The target was an endonuclease/exonuclease/phosphatase domain-containing protein from Enterococcus, possibly a single domain of it: MKILTLNTHSWVDEQKARQIPVLAAEIAQGDYDIIALQEVNQSKEATQAYLDGFYCPTATDAPVKADNFALKLVEALQVLDKEYYWSWSFCHYGYKPYEEGVALLSKEPMIAKEFVVTDTGDYEADHARRILVGLTESSGQLIQVVSGHFDWWQEHFAQEWQRTLKDVGQAYPLIVAGDFNESADGPGYHLIMDSSDLVDAFVVATTRIGEFTVPGAIAGWEKDATPKRVDYVFADPTFAVQRYEVVFDGQRTPQISDHYGVSVELTLNN

The starting nanobody, numbered sequentially along its chain, was: QVQLQESGGGLVQAGGSLRLSCAASGSGGKIGYSGWYRQAPGKQREFVAISDGNRTLAAGSVKGRFTISRDNAKNTVYLQMNSLEPEDTAVYYCNVVPRNGDYWGQGTQVTVSA

A model of the two together, with the target as the first chain:
């Protein structure tokens, strides 16, 4: 199974025009099974999209707009003969004029659920966070995959993480992918390792290509010029991780966001 | 505590149909996921179908042939199995996953003869 996570910083940067073409081409070529996306934007004032049977609504069923970044990605992939089931969770208002959320794409059908992991789900609250959870099949077994965009340790990270663990439960092998806003030497990372049996795909991978997921001095980190690893794929220890690769870093794959992506190849062992 | 009782298993010829039932008791009314798994002799237990009450997934090997459904008023989960093949021979287990818990039935035997 091959999974991608990327904080897309969608529609915000000067490079926005190439985000969809580059991302779609690399996903299609890489033949990813699951894609977890963060900072997935749509315009507040855009028209409501037409949604087909590949869209997997959550119970909230927030309106999807015609310029939704995940919708545009799914449409571009379909032109490349790659069909993905997908979902989007509206988390809060972001940069004007955007409604910001998280998304999941899956080759296999999925049941999508969202959970508020903060004290409020009010879209006007900048700190409001939701996780998007997809239940899907991998190699004859059900798994849960999370796309998450967590707040800083100083803000709400610990509450968000504890609620995440409670909401997903323990019935299915778990993958938590996303932007954790926490470096591997920080207290949030230690909380993840101490509160769960999850493994860090970077740490356990047989083959690693690259390490850091942000180059430093990006939005939210303006005063810190050191590269950081803040985007992760955490997996149930029953997964064997073969490969970890940093992608969209300007090396093998073009940079399309202020974050790099993480590509992981793993197999579920019974 | 939830208790699950499967029924509807038996012997059937290839191409035939069966409907499995799973009655849930003691749930208090809140069932998260409900599903069916199967285990053939010498094989690992494998996923067959699952539902959250509104939406369903089926394993690729049974897609289009098996349909999961549920009756919330009766707290009963069903598996409609059509176009049965000898490879479908297994013990079939009902599973219910509320927010806190993971419950299994004792299983019902399905045998598909050539």
């Amino acid at each position: 199974m091959k999974i991608l996570t990327l904080n897309t910083h969608s529609w915000v940067d000067e490079q926005k025009a190439r985000q969809i073409p580059v991302l779609a081409a690399e996903i299609a070529q890489g033949d990813y099974d699951i894609i977890a996306l963060q900072e997935v934007n749509q315009s507040k004032e855009a028209t409501q999209a037409y949604l087909d049977g590949f869209y997997c609504p959550t119970a909230t069923d927030a309106p999807v707009k015609a310029d939704n970044f995940a919708l545009k990605l799914v449409e571009a992939l379909q032109v490349l003969d790659k069909e993905y089931y997908w979902s989007w969770s509206f988390c809060h208002y972001g940069y004007k004029p955007y409604e910001e959320g998280v998304a999941l794409l899956s080759k296999e059908p999925m049941i999508a659920k969202e959970f508020v992991v903060t004290d409020t789900g009010d879209y006007e609250a900048d700190h409001a966070r939701r996780i998007l959870v997809g239940l899907t099949e991998s190699s004859g077994q059900l798994i849960q995959v999370v796309s998450g965009h967590f707040d800083w340790w100083q803000e709400h990270f610990a509450q968000e993480w504890q609620r995440t663990l409670k909401d997903v439960g323990q019935a299915y092998p778990l993958i938590v992918a996303g932007d954790f806003n926490e470096s591997a030497d920080g207290p949030g990372y230690h909380l993840i390792m101490d509160s769960s049996d999850l493994v860090d795909a970077f740490v356990v991978a047989t083959t690693r290509i690259g390490e850091f997921t942000v180059p430093g001095a990006i939005a939210g980190w303006e005063k810190d010029a050191t590269p950081k690893r803040v985007d992760y794929v955490f997996a149930d220890p029953t997964f064997a991780v073969q490969r970890y690769e940093v992608v969209f870093d300007g090396q093998r794959t073009p940079q399309i966001s202020d974050h790099y992506g993480v590509s992981v190849e793993l197999t579920l062992n019974n | 505590q939830v208790q699950l009782q499967e029924s509807g298993g038996g012997l059937v010829q290839a191409g035939g149909s069966l409907r499995l039932s799973c009655a849930a008791s003691g749930s208090g009314g809140k069932i998260g996921y409900s599903g069916w798994y199967r285990q053939a002799p010498g094989k690992q237990r494998e996923f067959v179908a699952i539902s959250d009450g509104n939406r369903t997934l089926a394993a690729g090997s049974v897609k289009g042939r098996f349909t999961i459904s549920r009756d919330n008023a009766k707290n009963t989960v069903y598996l409609q199995m059509n176009s049965l093949e000898p490879e479908d021979t297994a013990v079939y287990y009902c599973n219910v996953v509320p927010r806190n818990g993971d419950y299994w039935g004792q299983g019902t035997q399905v045998t598909v003869s050539a």

Every structure and outcome here came from computation, and no binding was measured.

The first candidate put leucine in place of both Gly29 and Arg99, and histidine in place of Asp102. It was predicted to stabilize the complex. Asp102, in CDR3, had rested against the target's Ala171; histidine kept that contact, hydrogen-bonded to the same residue's backbone and reached Tyr172. Neither leucine touched the target steadily. The binder's Tyr33 gained a hydrogen bond to Lys113, although some packing on Ile111 and Tyr172 was lost. Histidine was the likeliest contributor, but the swaps were not separated, and all three passed into the incumbent, the best design so far.

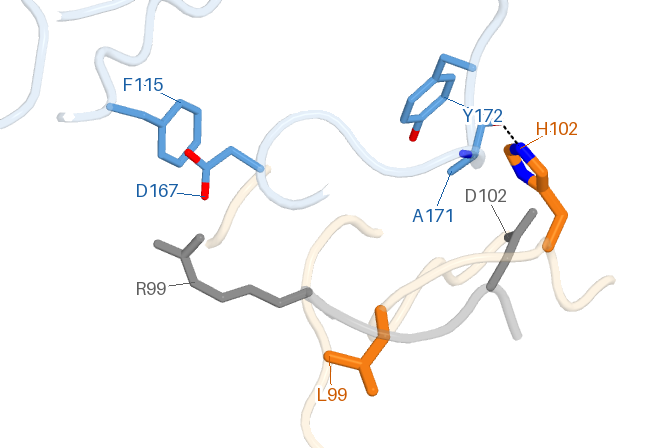
Histidine in place of Asp102 and leucine in place of Arg99, with old side chains gray, new ones orange and the target's Phe115, Asp167, Ala171 and Tyr172 blue. In every panel, a dashed line is a polar contact in that particular model; the text follows the consensus of the predictions, so the two can differ.

Phenylalanine in place of Tyr33, tyrosine in place of Leu57 and glutamine in place of Asn100 ranked far worse. In the incumbent, Tyr33 of CDR1 bonded to the target's Lys113, Leu57 of CDR2 lay against Pro109, Met110 and Ile111, and Asn100 of CDR3 touched Gly169 and bonded to the Gln170 backbone. The candidate could not be placed reliably on the target, so the cause remained unclear.

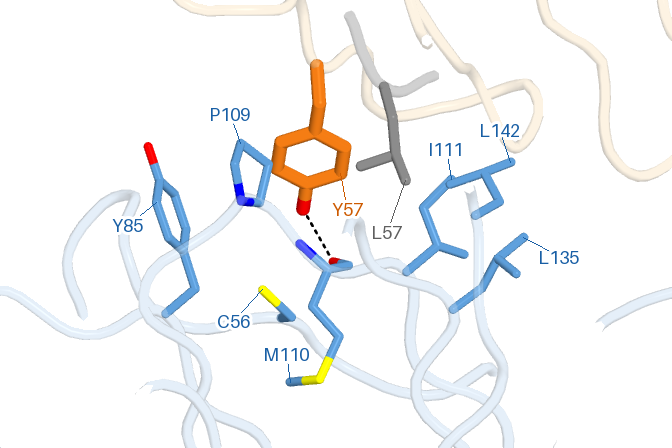
Tyrosine in place of Leu57, with target residues including Pro109, Met110 and Ile111.

With tryptophan in place of Ile50, tyrosine in place of Arg55 and phenylalanine in place of Gly101, the nanobody was expected to be a weaker binder. Ile50 had packed on the target's Leu142, and tryptophan spread to Ile111, Leu135 and Tyr172, hydrogen-bonding to the last. However, Arg55's bonds to the target backbone at Pro57 and Ala112 vanished, as did Tyr33's bond to Lys113, while Phe101 found no steady partner. These losses may have outweighed the wider packing and a new salt bridge from the binder's Asp52 to Lys113.

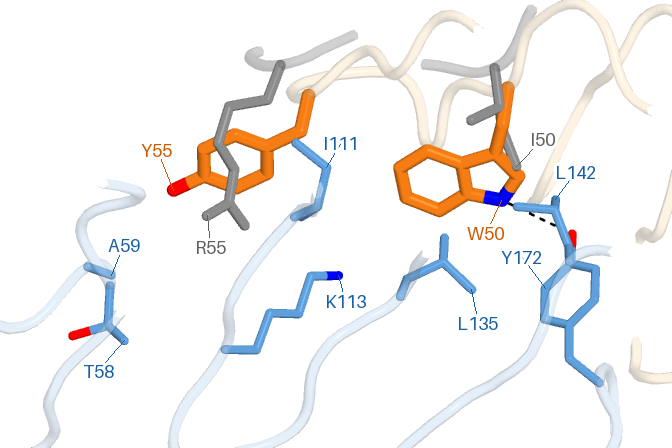
Tryptophan in place of Ile50 and tyrosine in place of Arg55, near the target's Ile111, Lys113, Leu135, Leu142 and Tyr172.

Glutamate in place of Lys30 and threonine in place of Gly101 were together expected to help. Position 30, in CDR1, had no lasting target contact before or after, and threonine gave up glycine's faint touch on the target's Ala171. The contacts did not explain the gain, though altered charge or a less flexible CDR3 might have contributed. Both swaps joined the incumbent.

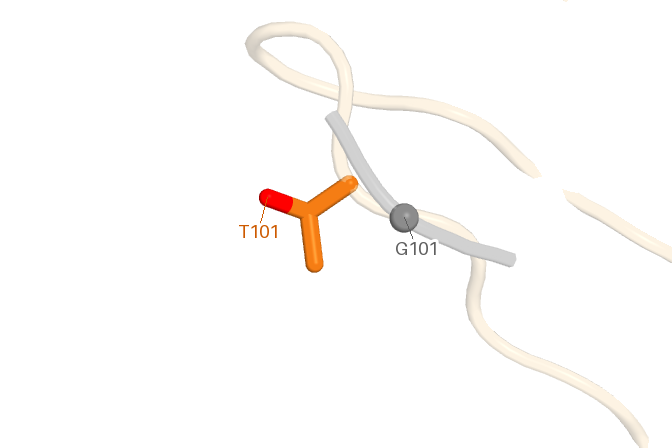
Threonine in place of Gly101, with no target residue near enough to draw.

A candidate with alanine in place of Leu57 and asparagine in place of Ala59 was predicted to destabilize the complex severely. Asparagine turned a glancing contact with the target's Glu137 into a hydrogen bond, but the short alanine no longer reached Met110. The binder's Arg55 also left Ile111, and its Gln44 left Asn270. An added polar bond apparently could not make up for thinner nonpolar packing.

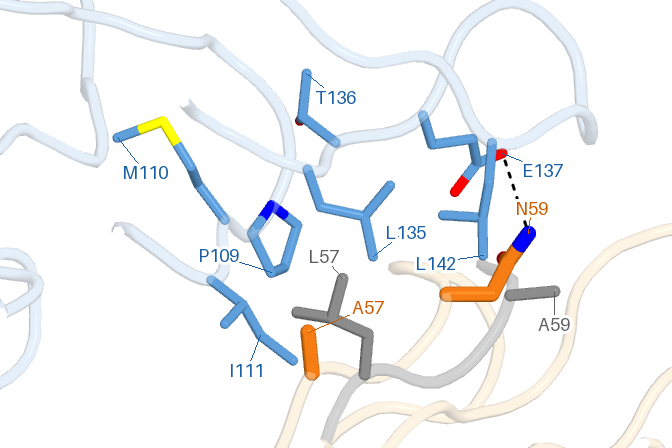
Alanine in place of Leu57 and asparagine in place of Ala59, beside the target's Pro109, Met110, Ile111 and Glu137.

Tyrosine in place of Ile50, valine in place of Thr56 and tryptophan in place of His102 ranked far below the incumbent. No trustworthy binding arrangement emerged. Thr56 had only grazed the target's Ile111, whereas Ile50 had packed on Leu142 and His102 on Ala171 and Tyr172. Larger rings at these two positions may have been hard to accommodate, but there were no new contacts to check.

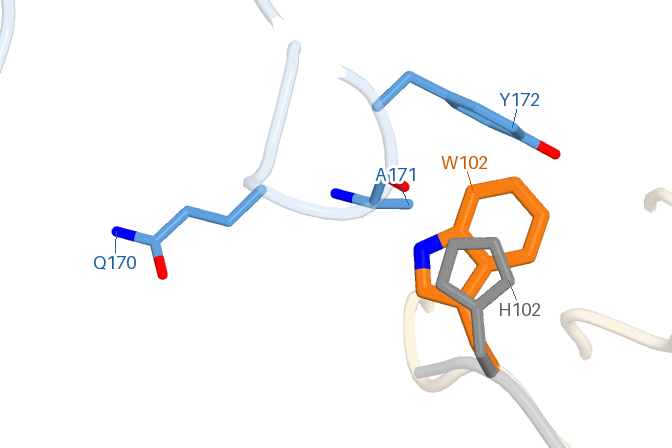
Tryptophan in place of His102, overlaid on the incumbent's pose beside the target's Gln170, Ala171 and Tyr172.

Arginine in place of Ile50, paired with isoleucine in place of Leu57, was expected to make a much weaker binder. Isoleucine kept leucine's partners. Arginine still touched the target's Leu142, added Leu135 and hydrogen-bonded to Tyr172, while the binder's Gln44 lost Asn270. Placing a charge among leucines was plausibly costly, although the changed shape at position 57 could have shared the blame.

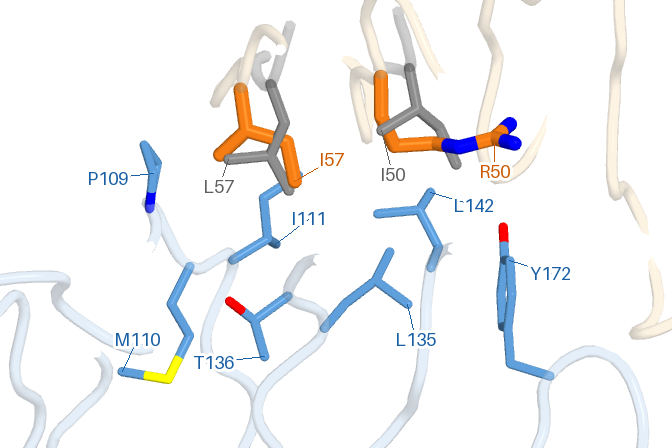
Arginine in place of Ile50 and isoleucine in place of Leu57, with the target's Ile111, Leu135, Leu142 and Tyr172.

Methionine in place of Leu57 and arginine in place of Ala59 left the ranking essentially unchanged. The flexible, nonpolar methionine retained the target's Pro109, Met110 and Ile111 and extended to Leu135 and Thr136. Arginine formed a salt bridge with Glu137, which alanine had only brushed, but the binder's Arg55 came away from Ile111. The added contacts brought no net predicted benefit, and the incumbent stood.

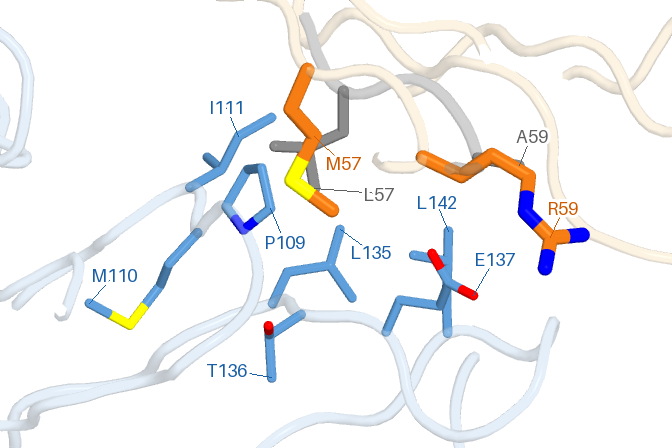
Methionine in place of Leu57 and arginine in place of Ala59, with the target's Pro109 to Ile111 and Leu135 to Glu137.

The next candidate carried leucine in place of Thr56, isoleucine in place of Leu57 and methionine in place of His102, a combination expected to hurt. Leu56 had no steady contact, and Ile57 kept the old partners. Methionine still packed on the target's Ala171 and Tyr172 but could not reproduce histidine's backbone hydrogen bond. Tyr33's bond to Lys113 and a backbone bond from the binder's Phe47 to Gly140 also disappeared, suggesting a general loss of polar anchoring.

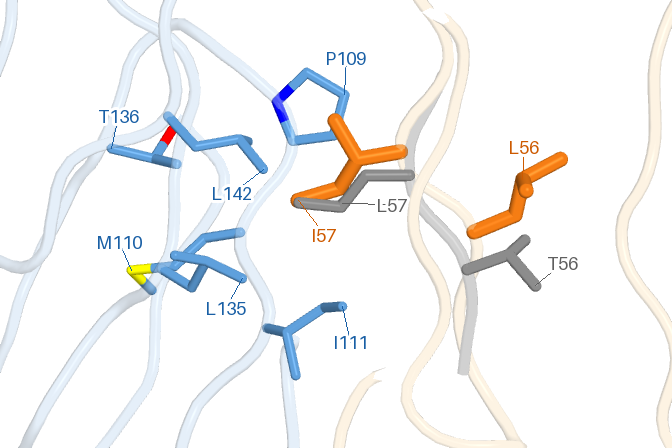
Leucine in place of Thr56 and isoleucine in place of Leu57, near the target's Pro109, Met110 and Ile111.

A large destabilization was predicted for phenylalanine in place of Tyr33, histidine in place of Arg55 and lysine in place of Ala59. Phenylalanine kept the ring's packing but had no hydroxyl to offer the target's Lys113. Histidine stayed on Ile111 without arginine's bonds to Pro57 and Ala112, probably for lack of reach. New salt bridges, from the binder's Lys59 to Glu137 and its Asp52 to Lys113, did not rescue the candidate.

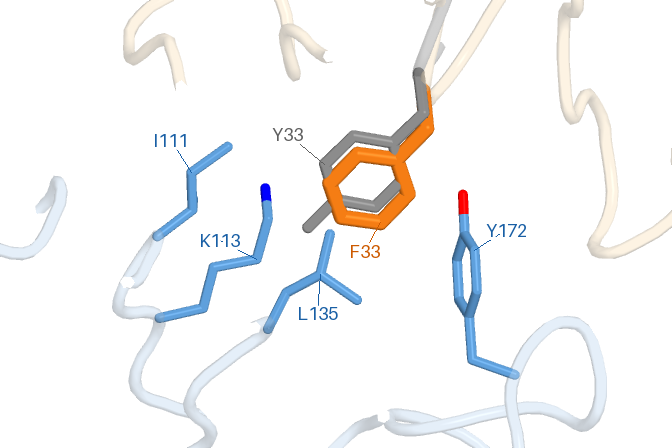
Phenylalanine in place of Tyr33, among the target's Ile111, Lys113, Leu135 and Tyr172.

Valine in place of Leu57, arginine in place of Ala58 and phenylalanine in place of Asn100 ranked worse. Valine met the same target residues as leucine, arginine lost alanine's slight contact with Glu137, and phenylalanine extended from Gly169 to Val168 and Ala171. Apart from the binder's Gln44 leaving Asn270, little in the contacts accounted for the decline, though the smaller valine may have fitted less snugly.

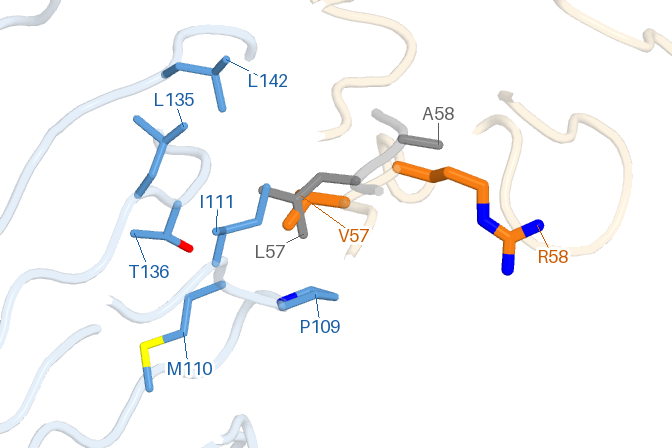
Valine in place of Leu57 and arginine in place of Ala58, near the target's Pro109, Met110 and Ile111.

Putting leucine in place of both Tyr33 and Asn100 was expected to weaken binding. Leu33 held on to the target's Tyr172 but lost both Leu135 and the hydrogen bond to Lys113, consistent with a need for tyrosine's ring and hydroxyl. Leu100 merely skimmed the stretch around Gly169, where asparagine had packed. A new backbone bond from the binder's Gly60 to Glu137 was evidently not enough.

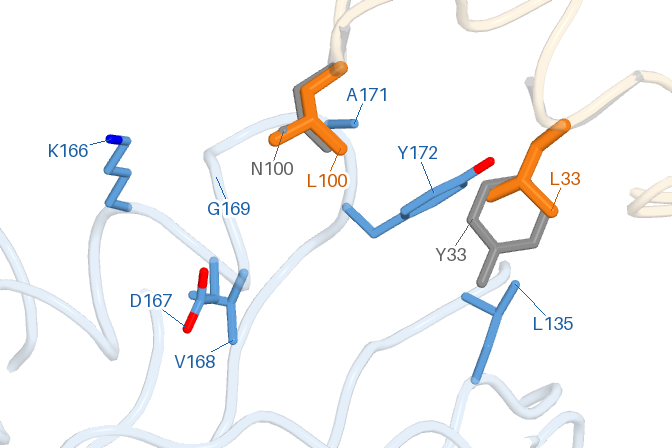
Leucine in place of Tyr33 and Asn100, with the target's Leu135, Gly169, Ala171 and Tyr172.

Phenylalanine in place of Tyr33, isoleucine in place of Leu57 and proline in place of Ala58 were also expected to hurt. Phenylalanine added packing on the target's Ile111 but again lacked the bond to Lys113. The other swaps kept their predecessors' contacts, while the binder's Phe47 lost its backbone bond to Gly140. Once more, extra packing seemed a poor trade for hydrogen bonds.

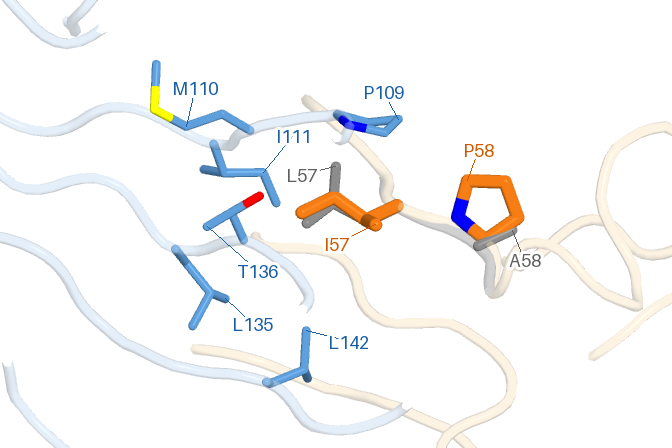
Isoleucine in place of Leu57 and proline in place of Ala58, near the target's Pro109, Met110, Ile111 and Leu135.

Glutamate in place of Asn54, tyrosine in place of Ala58 and isoleucine in place of Pro98 ranked about level with the incumbent, which was retained. Positions 54 and 98 made no steady contact in either form, and tyrosine, like alanine, only grazed the target's Glu137. Their place outside the main interface probably explained the tolerance.

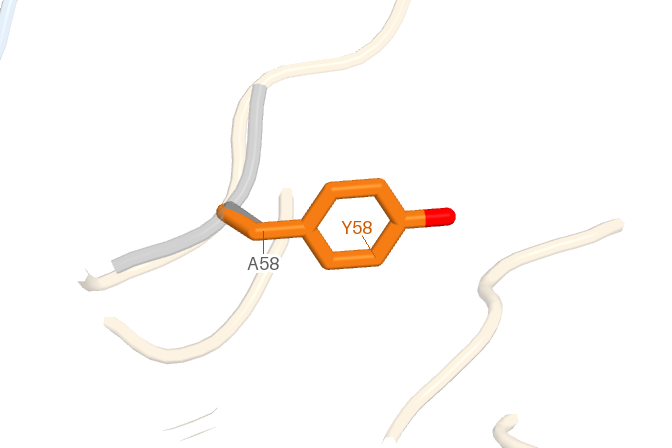
Tyrosine in place of Ala58, with no target residue close enough to show.

The best design overall was the fourth candidate, carrying Leu29, Glu30, Leu99, Thr101 and His102. It ranked far better than the start, and its interface was predicted with confidence: QVQLQESGGGLVQAGGSLRLSCAASGSGLEIGYSGWYRQAPGKQREFVAISDGNRTLAAGSVKGRFTISRDNAKNTVYLQMNSLEPEDTAVYYCNVVPLNTHYWGQGTQVTVSA

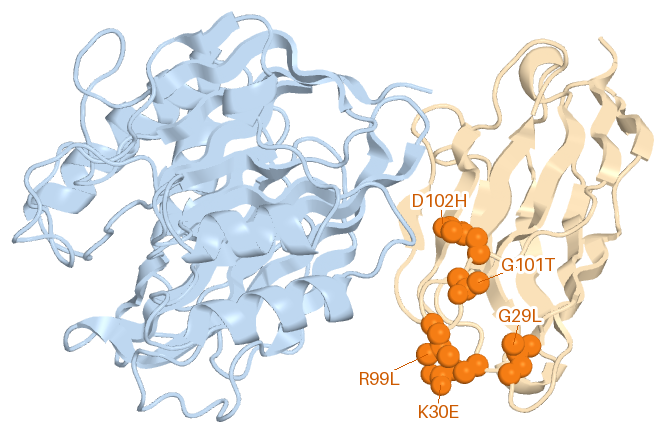
The final complex, with the target pale blue, the binder pale orange and side chains that differ from the start as orange spheres.

Against this target, the predictions favored nonpolar packing secured by well-placed hydrogen bonds, though no swap was tested alone. The binder's position 33 was best served by tyrosine, covering Leu135 and Tyr172 while bonding to Lys113. Position 55 suited arginine, which reached the target backbone at Pro57 and Ala112, and position 102 suited histidine, which packed on Tyr172 and bonded to the Ala171 backbone. Compact isoleucine at 50 met Leu142, and leucine at 57, or perhaps methionine, covered Pro109 to Ile111. Asn100 on the target's Gly169 and the unvaried framework residues, Phe47 on Glu137, Gly140 and Leu142 and Gln44 on Asn270, completed the interface.

The predictions disfavored candidates that gave up the hydrogen bonds at 33, 55 or 102, put a large ring or a charge at 50, or put a short, beta-branched or aromatic side chain at 57. Polar contacts from position 59 to the target's Glu137 never accompanied a net gain, and touching more of the target was no assurance of a better ranking.